The target was a PASTA domain-containing protein from Mycobacteriaceae.

Target sequence: MKNRIAVGTIVFGASFALTAPPAMAAPPTWTMPDIRGMNLAAAEKAFTAATEGSGVKLTPVNLFGPGVVINLTNWTVCSQSPRAGGTIRAKSQPAVGVNRPNKC

Starting nanobody, numbered sequentially along its chain: EVQLVESGGGLVQAGGSLRLSCAASGSVSSIDISRWYRQAPGKQRELVASITSSGRTYYVDSVKGRFTISRDNAENTLYLQMNSLKPEDTAVYYCWDFYFGDGTGFYWGQGTQVTVSS

This is the structural model for those sequences.
Amino acid sequence: MKNRIAVGTIVFGASFALTAPPAMAAPPTWTMPDIRGMNLAAAEKAFTAATEGSGVKLTPVNLFGPGVVINLTNWTVCSQSPRAGGTIRAKSQPAVGVNRPNKC
Amino acid sequence: EVQLVESGGGLVQAGGSLRLSCAASGSVSSIDISRWYRQAPGKQRELVASITSSGRTYYVDSVKGRFTISRDNAENTLYLQMNSLKPEDTAVYYCWDFYFGDGTGFYWGQGTQVTVSS
């Protein structure tokens, strides 16, 4: 006579509550890694990992002139926003100030 | 949140001068670099001048010797002194600030029109 208990399992719905209902679902956030001093190519990989592939973009800014940052391996991260440990949200615009190696 | 507001644009005859201002409002933290850009009708926005927090400056060749970028940190205001203006300087001028420390790395101003008549 086990069938009666199977109906209690219909409380899959209990799992509704277990799935952390929307009332508790704040938008996802991530923590900004410490990428200062890194090669920009490595920094972008670290950033992508820290944001779990969410699609949030890291914008590099050339600190020395108008040059567009094209080859990521030619740049070093001098500054970052947010600071290491800072919060990143889906609508954040995180950025790094970059320069040639040894020029920060 | 920070807002950048440009002012000081207008109509001027060739050879004349204008001084552009860009005031930052709201919570301002640290700024690594400030820039002026311009966009002429039908053209892409281009860099004009930059100034770093340490005061180091950069100018594009077309404005060297005529334009001077400066910043008043106490007033959080960026300036562009434009002398010996030419019709080719006609554009919308935008200020741009990098690194406010709140998870948004840069801000654009709304633009101010500069028109230089020949």
């Amino acid at each position: 006579m086990k069938n009666r208990i199977a109906v209690g399992t219909i409380v899959f719905g209990a799992s509704f509550a277990l799935t952390a209902p929307p009332a508790m679902a704040a938008p996802p956030t991530w923590t900004m890694p410490d990428i200062r001093g890194m090669n920009l190519a490595a920094a972008e990989k670290a950033f992508t990992a820290a944001t779990e592939g969410s699609g949030v973009k890291l914008t590099p800014v050339n600190l020395f002139g108008p040059g567009v940052v094209i080859n990521l391996t030619n740049w070093t991260v001098c500054s970052q926003s947010p600071r290491a440990g800072g919060t990143i949200r889906a609508k954040s615009q995180p950025a790094v100030g970059v320069n040639r190696p040894n020029k920060c | 949140e920070v807002q950048l507001v440009e002012s000081g644009g207008g109509l001027v005859q060739a050879g004349g001068s204008l001084r552009l201002s860009c005031a930052a409002s709201g919570s301002v933290s640290s700024i690594d670099i400030s820039r002026w850009y311009r966009q002429a009708p039908g053209k892409q926005r281009e860099l004009v001048a930059s100034i770093t927090s340490s005061g180091r400056t950069y100018y594009v060749d077309s404005v060297k010797g005529r334009f001077t970028i400066s910043r008043d940190n106490a007033e959080n205001t960026l300036y562009l002194q434009m002398n010996s203006l030419k019709p080719e300087d006609t554009a919308v001028y935008y200020c741009w600030d990098f690194y406010f420390g709140d998870g948004t790395g840069f801000y654009w101003g709304q633009g101010t029109q500069v028109t230089v008549s020949s």

All structures and effects on binding were computed rather than measured by experiment.

## Design 1

The mutation G103E was made in CDR3 of the starting binder, the initial baseline, where Gly103 formed a backbone-to-backbone hydrogen bond with target Gln93. It was predicted to be a wash, and the baseline stayed. The glutamate exchanged that bond for a salt bridge with target Arg89, and the two changes may have cancelled.

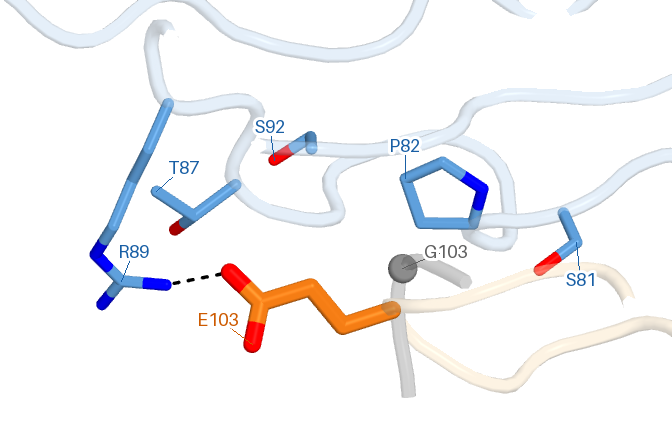
G103E near target Thr87, Arg89 and Ser92, with the old side chain gray, the new one orange and target residues blue. Here and below, any dashes link polar atoms that lie close in one sampled model; a bond that most other predictions lack is treated as absent in the text.

## Design 2

This design combined D32H and R35T in CDR1 with Y99Q and F106S in CDR3. Binder Asp32 had hydrogen-bonded to target Ser79, and Arg35 to the backbone of target Asn62 and Gly65; Tyr99 had grazed target Ser81, and Phe106 had rested against target Thr59. After these mutations, the binder showed a predicted loss in affinity relative to the baseline. It could not be placed reliably on the target, perhaps because several polar and nonpolar contacts were disturbed together.

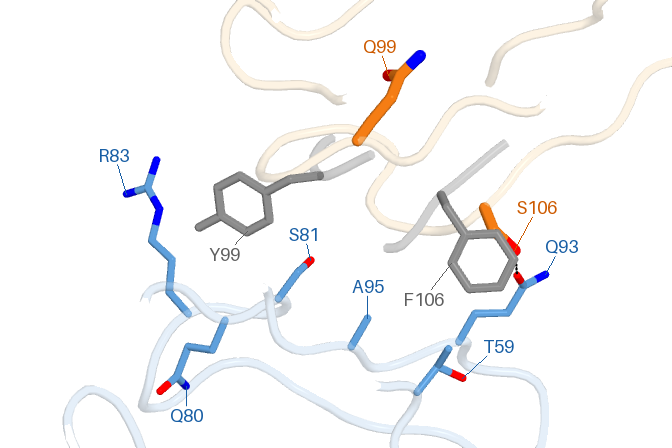
F106S and Y99Q with target Thr59, Ser81 and Ala95.

## Design 3

F98W enlarged a CDR3 ring that lay against target Val61, Leu63, Ala95, Val96 and Gly97. With this mutation, predicted binding stayed put, as did the baseline. Tryptophan still met target residues 95 to 97 but traded Val61 and Leu63 for Ser79 and Ser81, while binder Gly103 lost its bond to target Gln93. This largely nonpolar patch apparently accommodated either aromatic ring.

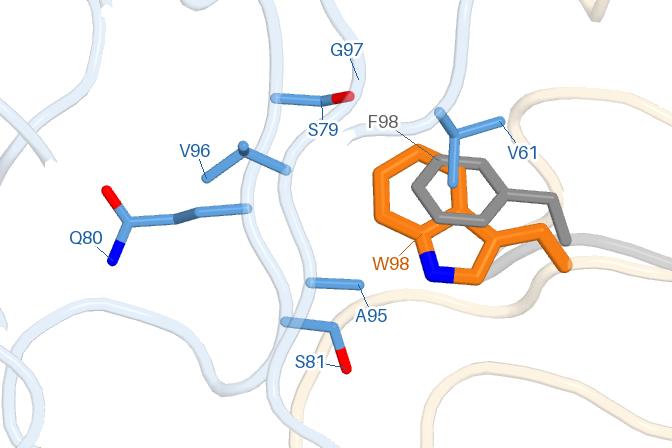
F98W with target Val61, Ser79, Ser81 and Ala95 to Gly97.

## Design 4

R35T, F98I and G103V replaced the binder's arginine bonded to the target backbone, its ring on the patch around target Val61, and its glycine paired with target Gln93. Binding was evaluated computationally for the set, which hurt it. No dependable binding pose emerged. Shorter side chains at binder positions 35 and 98 may have fallen short of their partners, although no single mutation could be blamed.

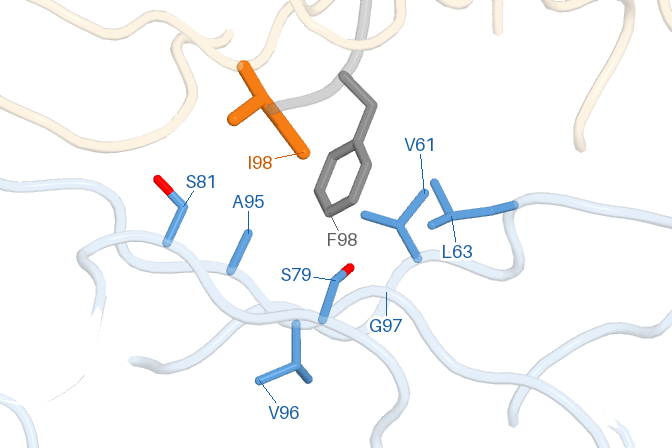
F98I with target Val61, Leu63, Ala95 and Val96.

## Design 5

S54G in CDR2 accompanied Y99I, F100H and D102E in CDR3. Binder Tyr99 had brushed target Ser81, while Ser54, Phe100 and Asp102 had no consistent partners. Put simply, the mutations made the modelled binder stick more tightly, and this design became the baseline.

Binder His100 now lay against target Ser79 and Gln80, the Glu102 backbone bonded to target Ser81, and Gly101 paired with the backbone of target Gln80. Binder Gly54 and Ile99 remained peripheral, and Gly103 lost its bond to target Gln93. Bringing more of CDR3 onto the target's strand at residues 79 to 81 plausibly explained the gain, though no mutation was isolated.

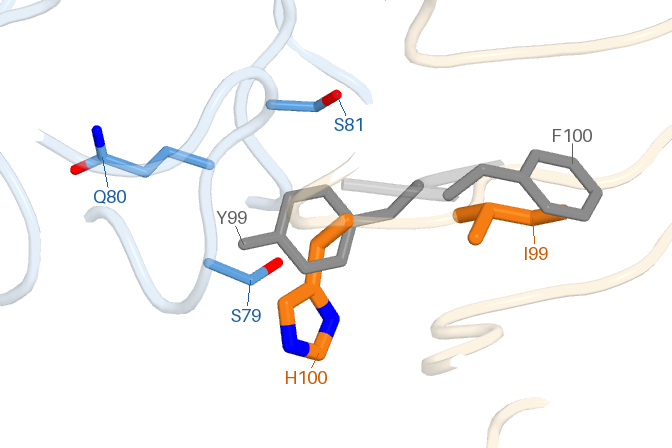
F100H and Y99I with target Ser79, Gln80 and Ser81, the old binder laid onto the new pose.

## Design 6

F98A, I99Y, H100Y and G101N altered consecutive CDR3 residues. Binder Phe98 had covered the target's Val61 patch, Ile99 had skimmed target Ser81, His100 had met target Ser79 and Gln80, and the Gly101 backbone had bonded to target Gln80 and Arg83. Their computed effect was to lower affinity sharply, and the baseline stood. The complex had no trustworthy arrangement. Alanine probably left the nonpolar patch uncovered, but the neighboring mutations may also have contributed.

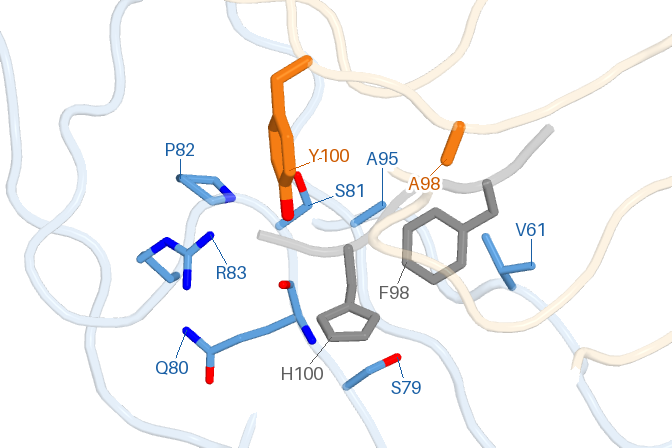
H100Y and F98A with target Val61, Gln80 and Ala95, the variant laid onto the earlier pose.

## Design 7

The next mutations were D32I, G103D and G105P. Binder Asp32 had hydrogen-bonded to target Ser79, while Gly103 only grazed target Ser81 and Pro82, and Gly105 target Ser81 and Gln93. The combination was predicted to be a large improvement and became the baseline.

Binder Asp103 formed salt bridges with target Arg89 and Lys91 and restored the backbone pairing with target Gln93. Binder Pro105 settled against that glutamine, and Ile32 against target Ser79. Elsewhere, binder Arg56 bonded to the backbone of target Lys103, and His100 to that of target Gln80 while leaning on Arg83. Binder Phe98 left target Gly97, His100 left target Ser79, and Gly101 lost its pairing with target Gln80. Unlike the glutamate of design 1, the aspartate held charge and backbone contacts at once, and replacing two flexible glycines may have steadied the loop. The individual contributions remained unresolved.

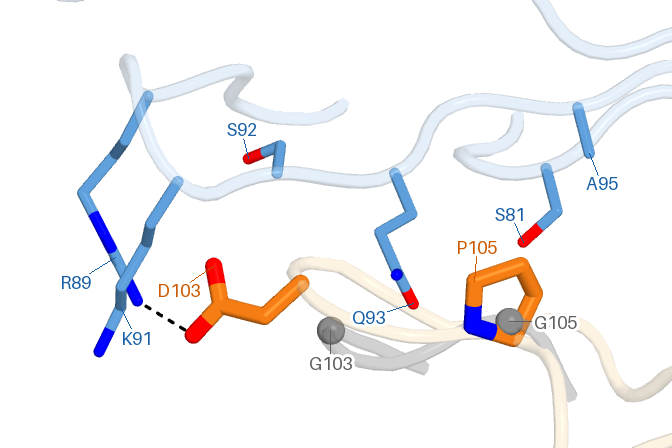
G103D and G105P with target Arg89, Lys91 and Gln93, the old binder laid onto the new pose.

## Design 8

R56G, F98T and F106H replaced the CDR2 arginine bonded to target Lys103 and both CDR3 phenylalanines. Binder Phe98 had contacted target Val61, Ala95 and Val96, and Phe106 target Thr59, Val61 and Ala95. Afterward, the binder showed a large predicted loss in affinity relative to the baseline. Its position on the target became uncertain, possibly because smaller, more polar side chains suited the shared nonpolar surface poorly.

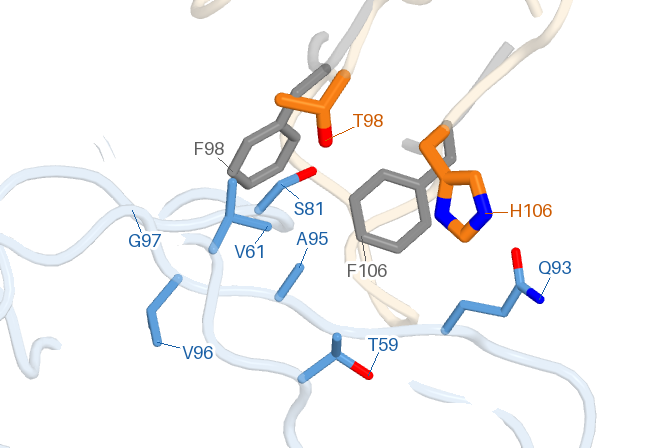
F98T and F106H with target Thr59, Val61 and Ala95, the variant laid onto the earlier pose.

## Design 9

W96F, F98Q and F106Y changed the binder's aromatic cluster: Trp96 had touched target Val61, beside the two phenylalanines on the same patch. With these mutations, predicted binding went down steeply, and they were discarded. The binder adopted a different pose. Its Phe96 still met target Val61, but Gln98 found no lasting partner, and Tyr106 moved to target Leu63, Ser79, Gln80, Ser81 and Gly97, hydrogen-bonding to Ser79. These new contacts apparently could not replace the original aromatic fit.

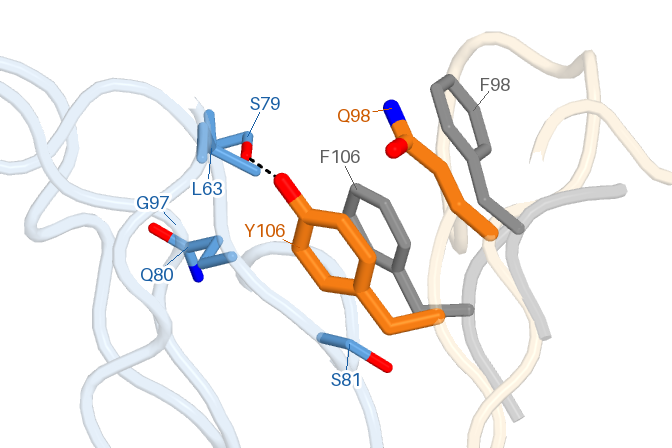
F106Y and F98Q with target Leu63, Ser79 and Gly97, the old binder laid onto the new pose.

## Design 10

This design carried G101N, E102D and F106L. The backbone of binder Gly101 had bonded to target Ser81, Glu102 had lightly touched target Pro82, Thr87 and Ser92, and Phe106 had spanned target Thr59, Val61 and Ala95. In the computed evaluation the set hurt binding, so the baseline remained. Binder Asn101 kept the bond and Asp102 stayed marginal, but Leu106 missed target Val61. Binder Arg56 also lost its bond, while Pro105 gained target Ser81 and Pro94. Leucine may have covered the patch less fully than a ring.

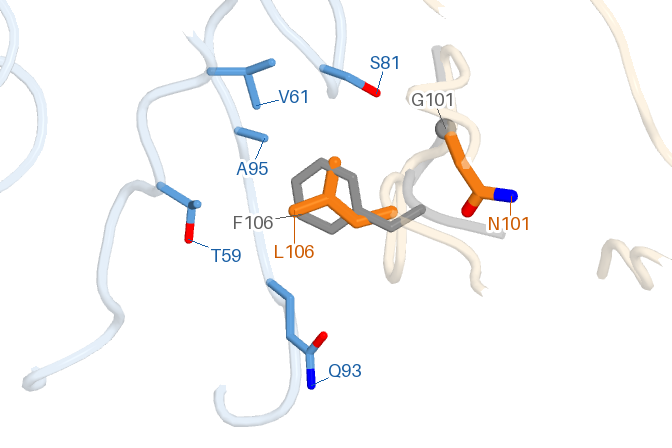
F106L and G101N with target Thr59, Val61, Ser81 and Ala95.

## Design 11

I33L moved the branch point of a CDR1 side chain lying against target Leu63. In short, it was predicted to make the binder stick more tightly, and it entered the baseline. Leucine kept the same partner, while binder Trp96 lost contact with target Val61. The contacts did not explain the gain, though leucine's shape may have fitted better.

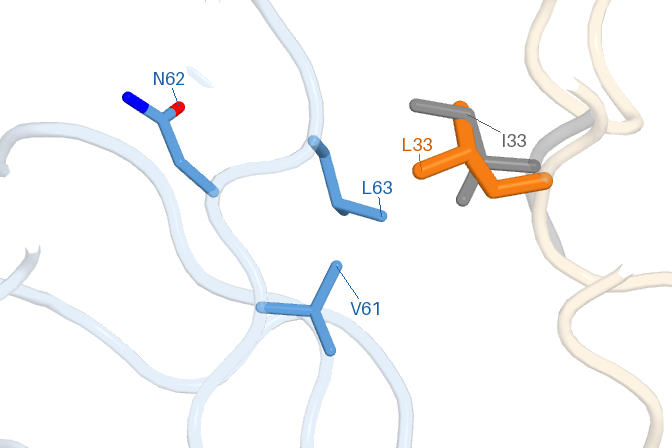
I33L with target Val61, Asn62 and Leu63.

## Design 12

G101S added a small side chain where the binder's backbone bonded to target Ser81. Its predicted effect was to raise affinity, and it too was carried forward. The bond persisted, binder Phe98 gained target Ser81 and Glu102 gained target Pro82, while binder Thr104 lost a hydrogen bond to target Gln93. Serine may have restrained the loop without adding much bulk.

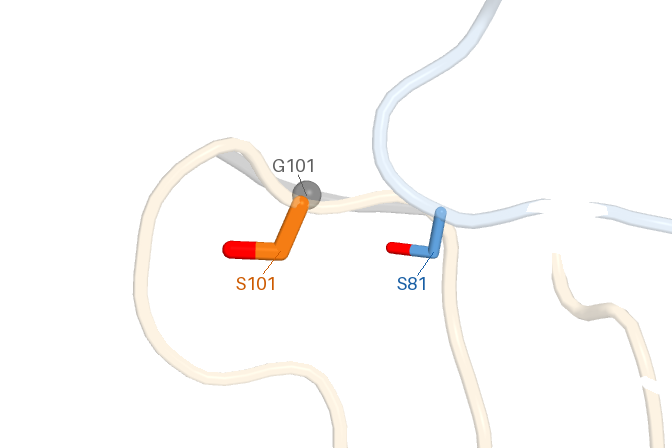
G101S beside target Ser81.

## Design 13

I32R, R56W, S101D and F106I were introduced together. Binder Ile32 had rested on target Ser79, Arg56 had bonded to the backbone of target Lys103 and Cys104, Ser101 had bonded to target Ser81, and Phe106 had covered the Val61 patch. The combination was predicted to be a major setback and was dropped.

Binder Arg32 and Ile106 made only glancing contacts, and Trp56 lay against target Phe64. Binder Asp101 kept its backbone bond and added a salt bridge to target Arg83, which lost its bond to binder Ser30. Binder Leu47 and Tyr58 also lost contacts with target Gly65 and Phe64, respectively. Weakened packing probably outweighed the new charge pair and gains at binder Trp96, Glu102 and Pro105.

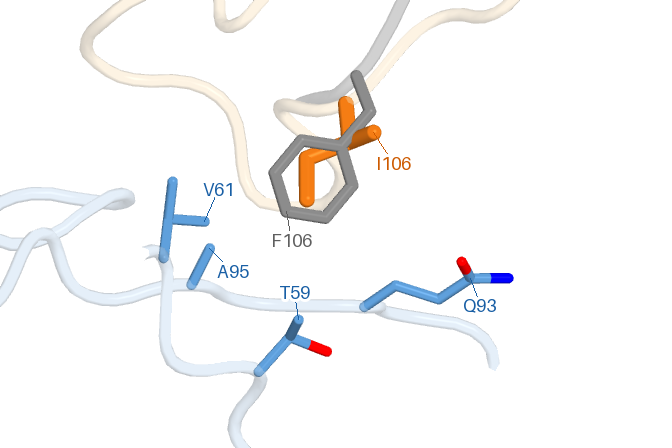
F106I with target Thr59, Val61 and Ala95.

## Design 14

S30Y replaced a CDR1 serine hydrogen-bonded to target Arg83. Afterward, the binder showed parity in predicted affinity with the baseline, which was retained. Tyrosine only brushed the arginine, and binder Glu102 lost target Pro82. Binder His100, however, bonded to Arg83 and gained target Ser81, perhaps compensating.

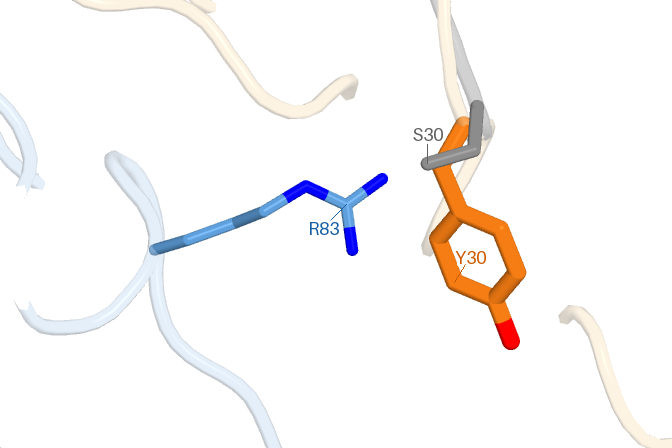
S30Y beside target Arg83.

## Design 15

V28I lengthened a CDR1 residue with no regular partner on the target. With this mutation, computed binding held level, and the baseline was kept. Isoleucine likewise made no sustained contact, so the extra carbon presumably had nothing to act on.

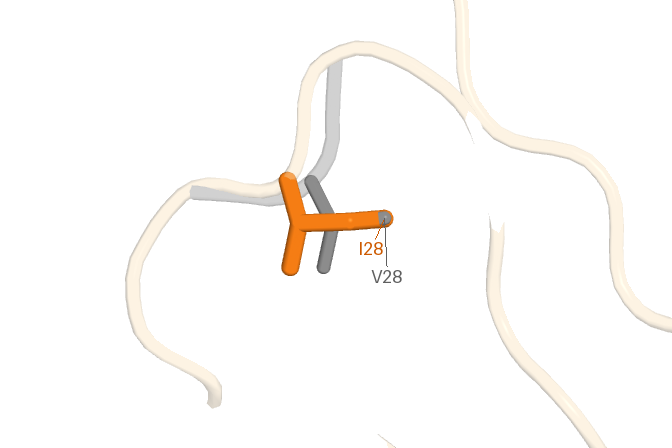
V28I, with no target residue close enough to be drawn.

## Design 16

T52P altered a CDR2 threonine that skimmed target Leu63. When evaluated, it neither helped nor hurt predicted binding and was not adopted. Proline made the same faint contact, while binder Arg56 lost its bond to target Lys103, suggesting that this bond contributed little.

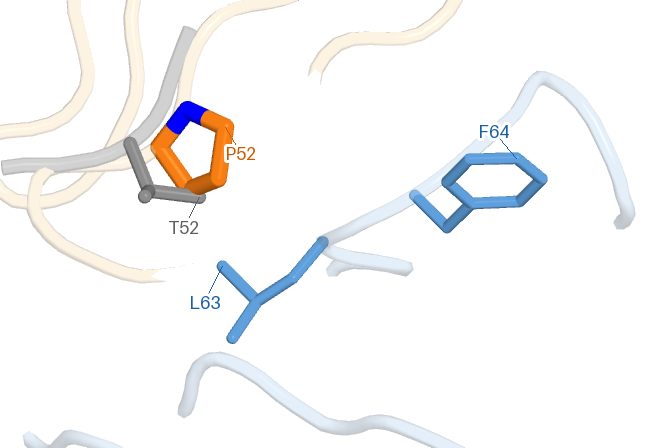
T52P with target Leu63 and Phe64.

## Design 17

This design combined T52V, R56K and T104S. Binder Thr52 and Thr104 had grazed target Leu63 and Gln93, respectively, and Arg56 had bonded to the backbone of target Lys103 and Cys104. Put simply, the modelled binder stuck about as well as before, and the baseline stayed. Binder Val52 met target Leu63 more fully, Lys56 only brushed target Asn99 and Lys103, and Ser104 remained marginal. Either the changes offset one another or these positions mattered little.

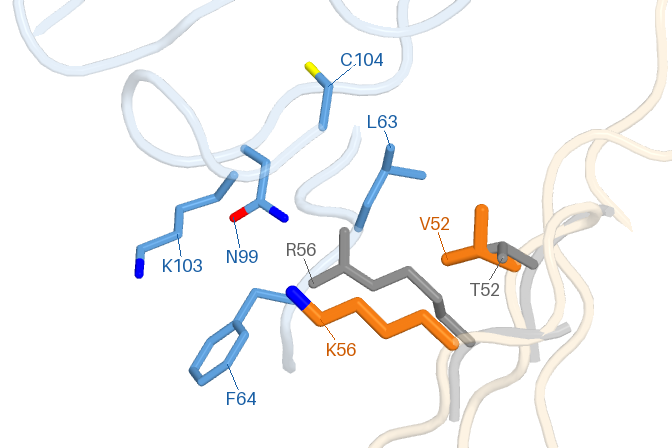
R56K and T52V with target Leu63, Asn99, Lys103 and Cys104.

## Design 18

H100P, E102R and D103Q changed the middle of CDR3. Binder His100 had engaged target Gln80 and Arg83. Binder Glu102 had lain along target Pro82, Gly86 and Thr87, bonding to Thr87 and Ser92, and Asp103 had paired with target Arg89 and Gln93. The predicted effect was to lower affinity, and the mutations were set aside.

Binder Pro100 made only slight contact, while Arg102 and Gln103 kept just their backbone bonds to target Ser92 and Gln93. Binder Ser30, Phe98 and Ile99 also lost contacts, although Thr52 and Thr104 gained some. Removing two negative charges and adding a positive one probably suited the surface near target Arg89 poorly, and proline may have distorted the loop.

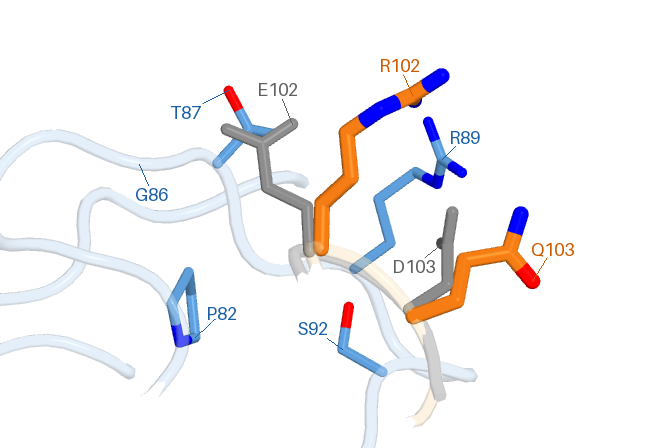
E102R and D103Q with target Pro82, Thr87, Arg89 and Ser92.

## Design 19

R56N shortened the binder side chain that reached the backbone of target Lys103 and Cys104. It was predicted to be a wash, leaving the baseline in place. Asparagine found no stable partner, and binder Phe98 lost target Ser81. Together with designs 16 and 17, this suggested that the arginine's bonds were dispensable.

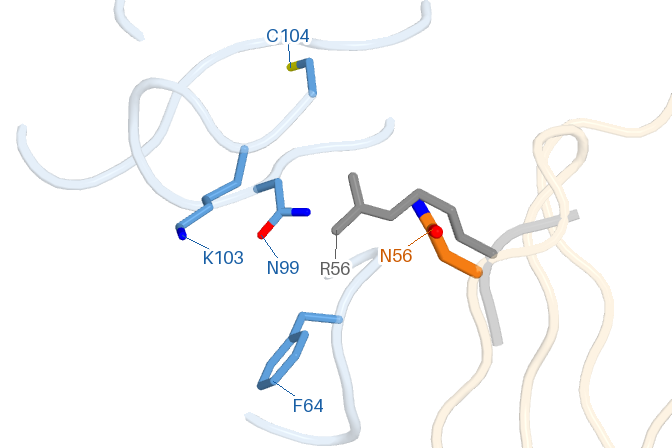
R56N with target Phe64, Lys103 and Cys104.

## The final design and the target's preferences

Design 12 was the best overall, with a confidently modelled interface and far better predicted binding than the start. It carried D32I, I33L, S54G, Y99I, F100H, G101S, D102E, G103D and G105P.

Final sequence: EVQLVESGGGLVQAGGSLRLSCAASGSVSSIILSRWYRQAPGKQRELVASITSGGRTYYVDSVKGRFTISRDNAENTLYLQMNSLKPEDTAVYYCWDFIHSEDTPFYWGQGTQVTVSS

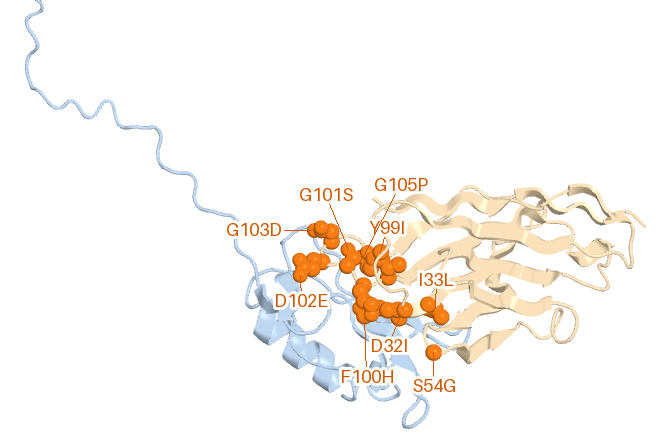
The final complex, with the target pale blue, the binder pale orange and side chains that differ from the start as orange spheres.

The predictions favored aromatic rings at binder positions 98 and 106, over the target patch formed by Thr59, Val61, Ala95 and Val96. Tryptophan was tolerated at 98, but every design with a nonaromatic residue there, or any replacement of Phe106, fared worse, always alongside other mutations. Between those rings, the predictions favored a CDR3 that hydrogen-bonded along target Gln80 and Ser81 and paired with Gln93, with histidine at 100, serine at 101, acidic residues at 102 and 103 toward target Thr87 and Arg89, and proline at 105. Of these choices, only the serine was shown to help on its own.

Outside CDR3, the favored binder placed Ile32 against target Ser79 and Leu33 against target Leu63. It retained Arg35 for the backbone of target Asn62, with Leu47 and Tyr58 against the target loop around Pro66, although those last two were never varied. Binder positions 28, 30, 52 and 56 accepted some substitutions with little predicted effect. The predictions argued against combinations that shortened Arg35, shrank the aromatic anchors or removed the negative charge from CDR3, and against adding a salt bridge at the expense of existing packing or backbone bonds.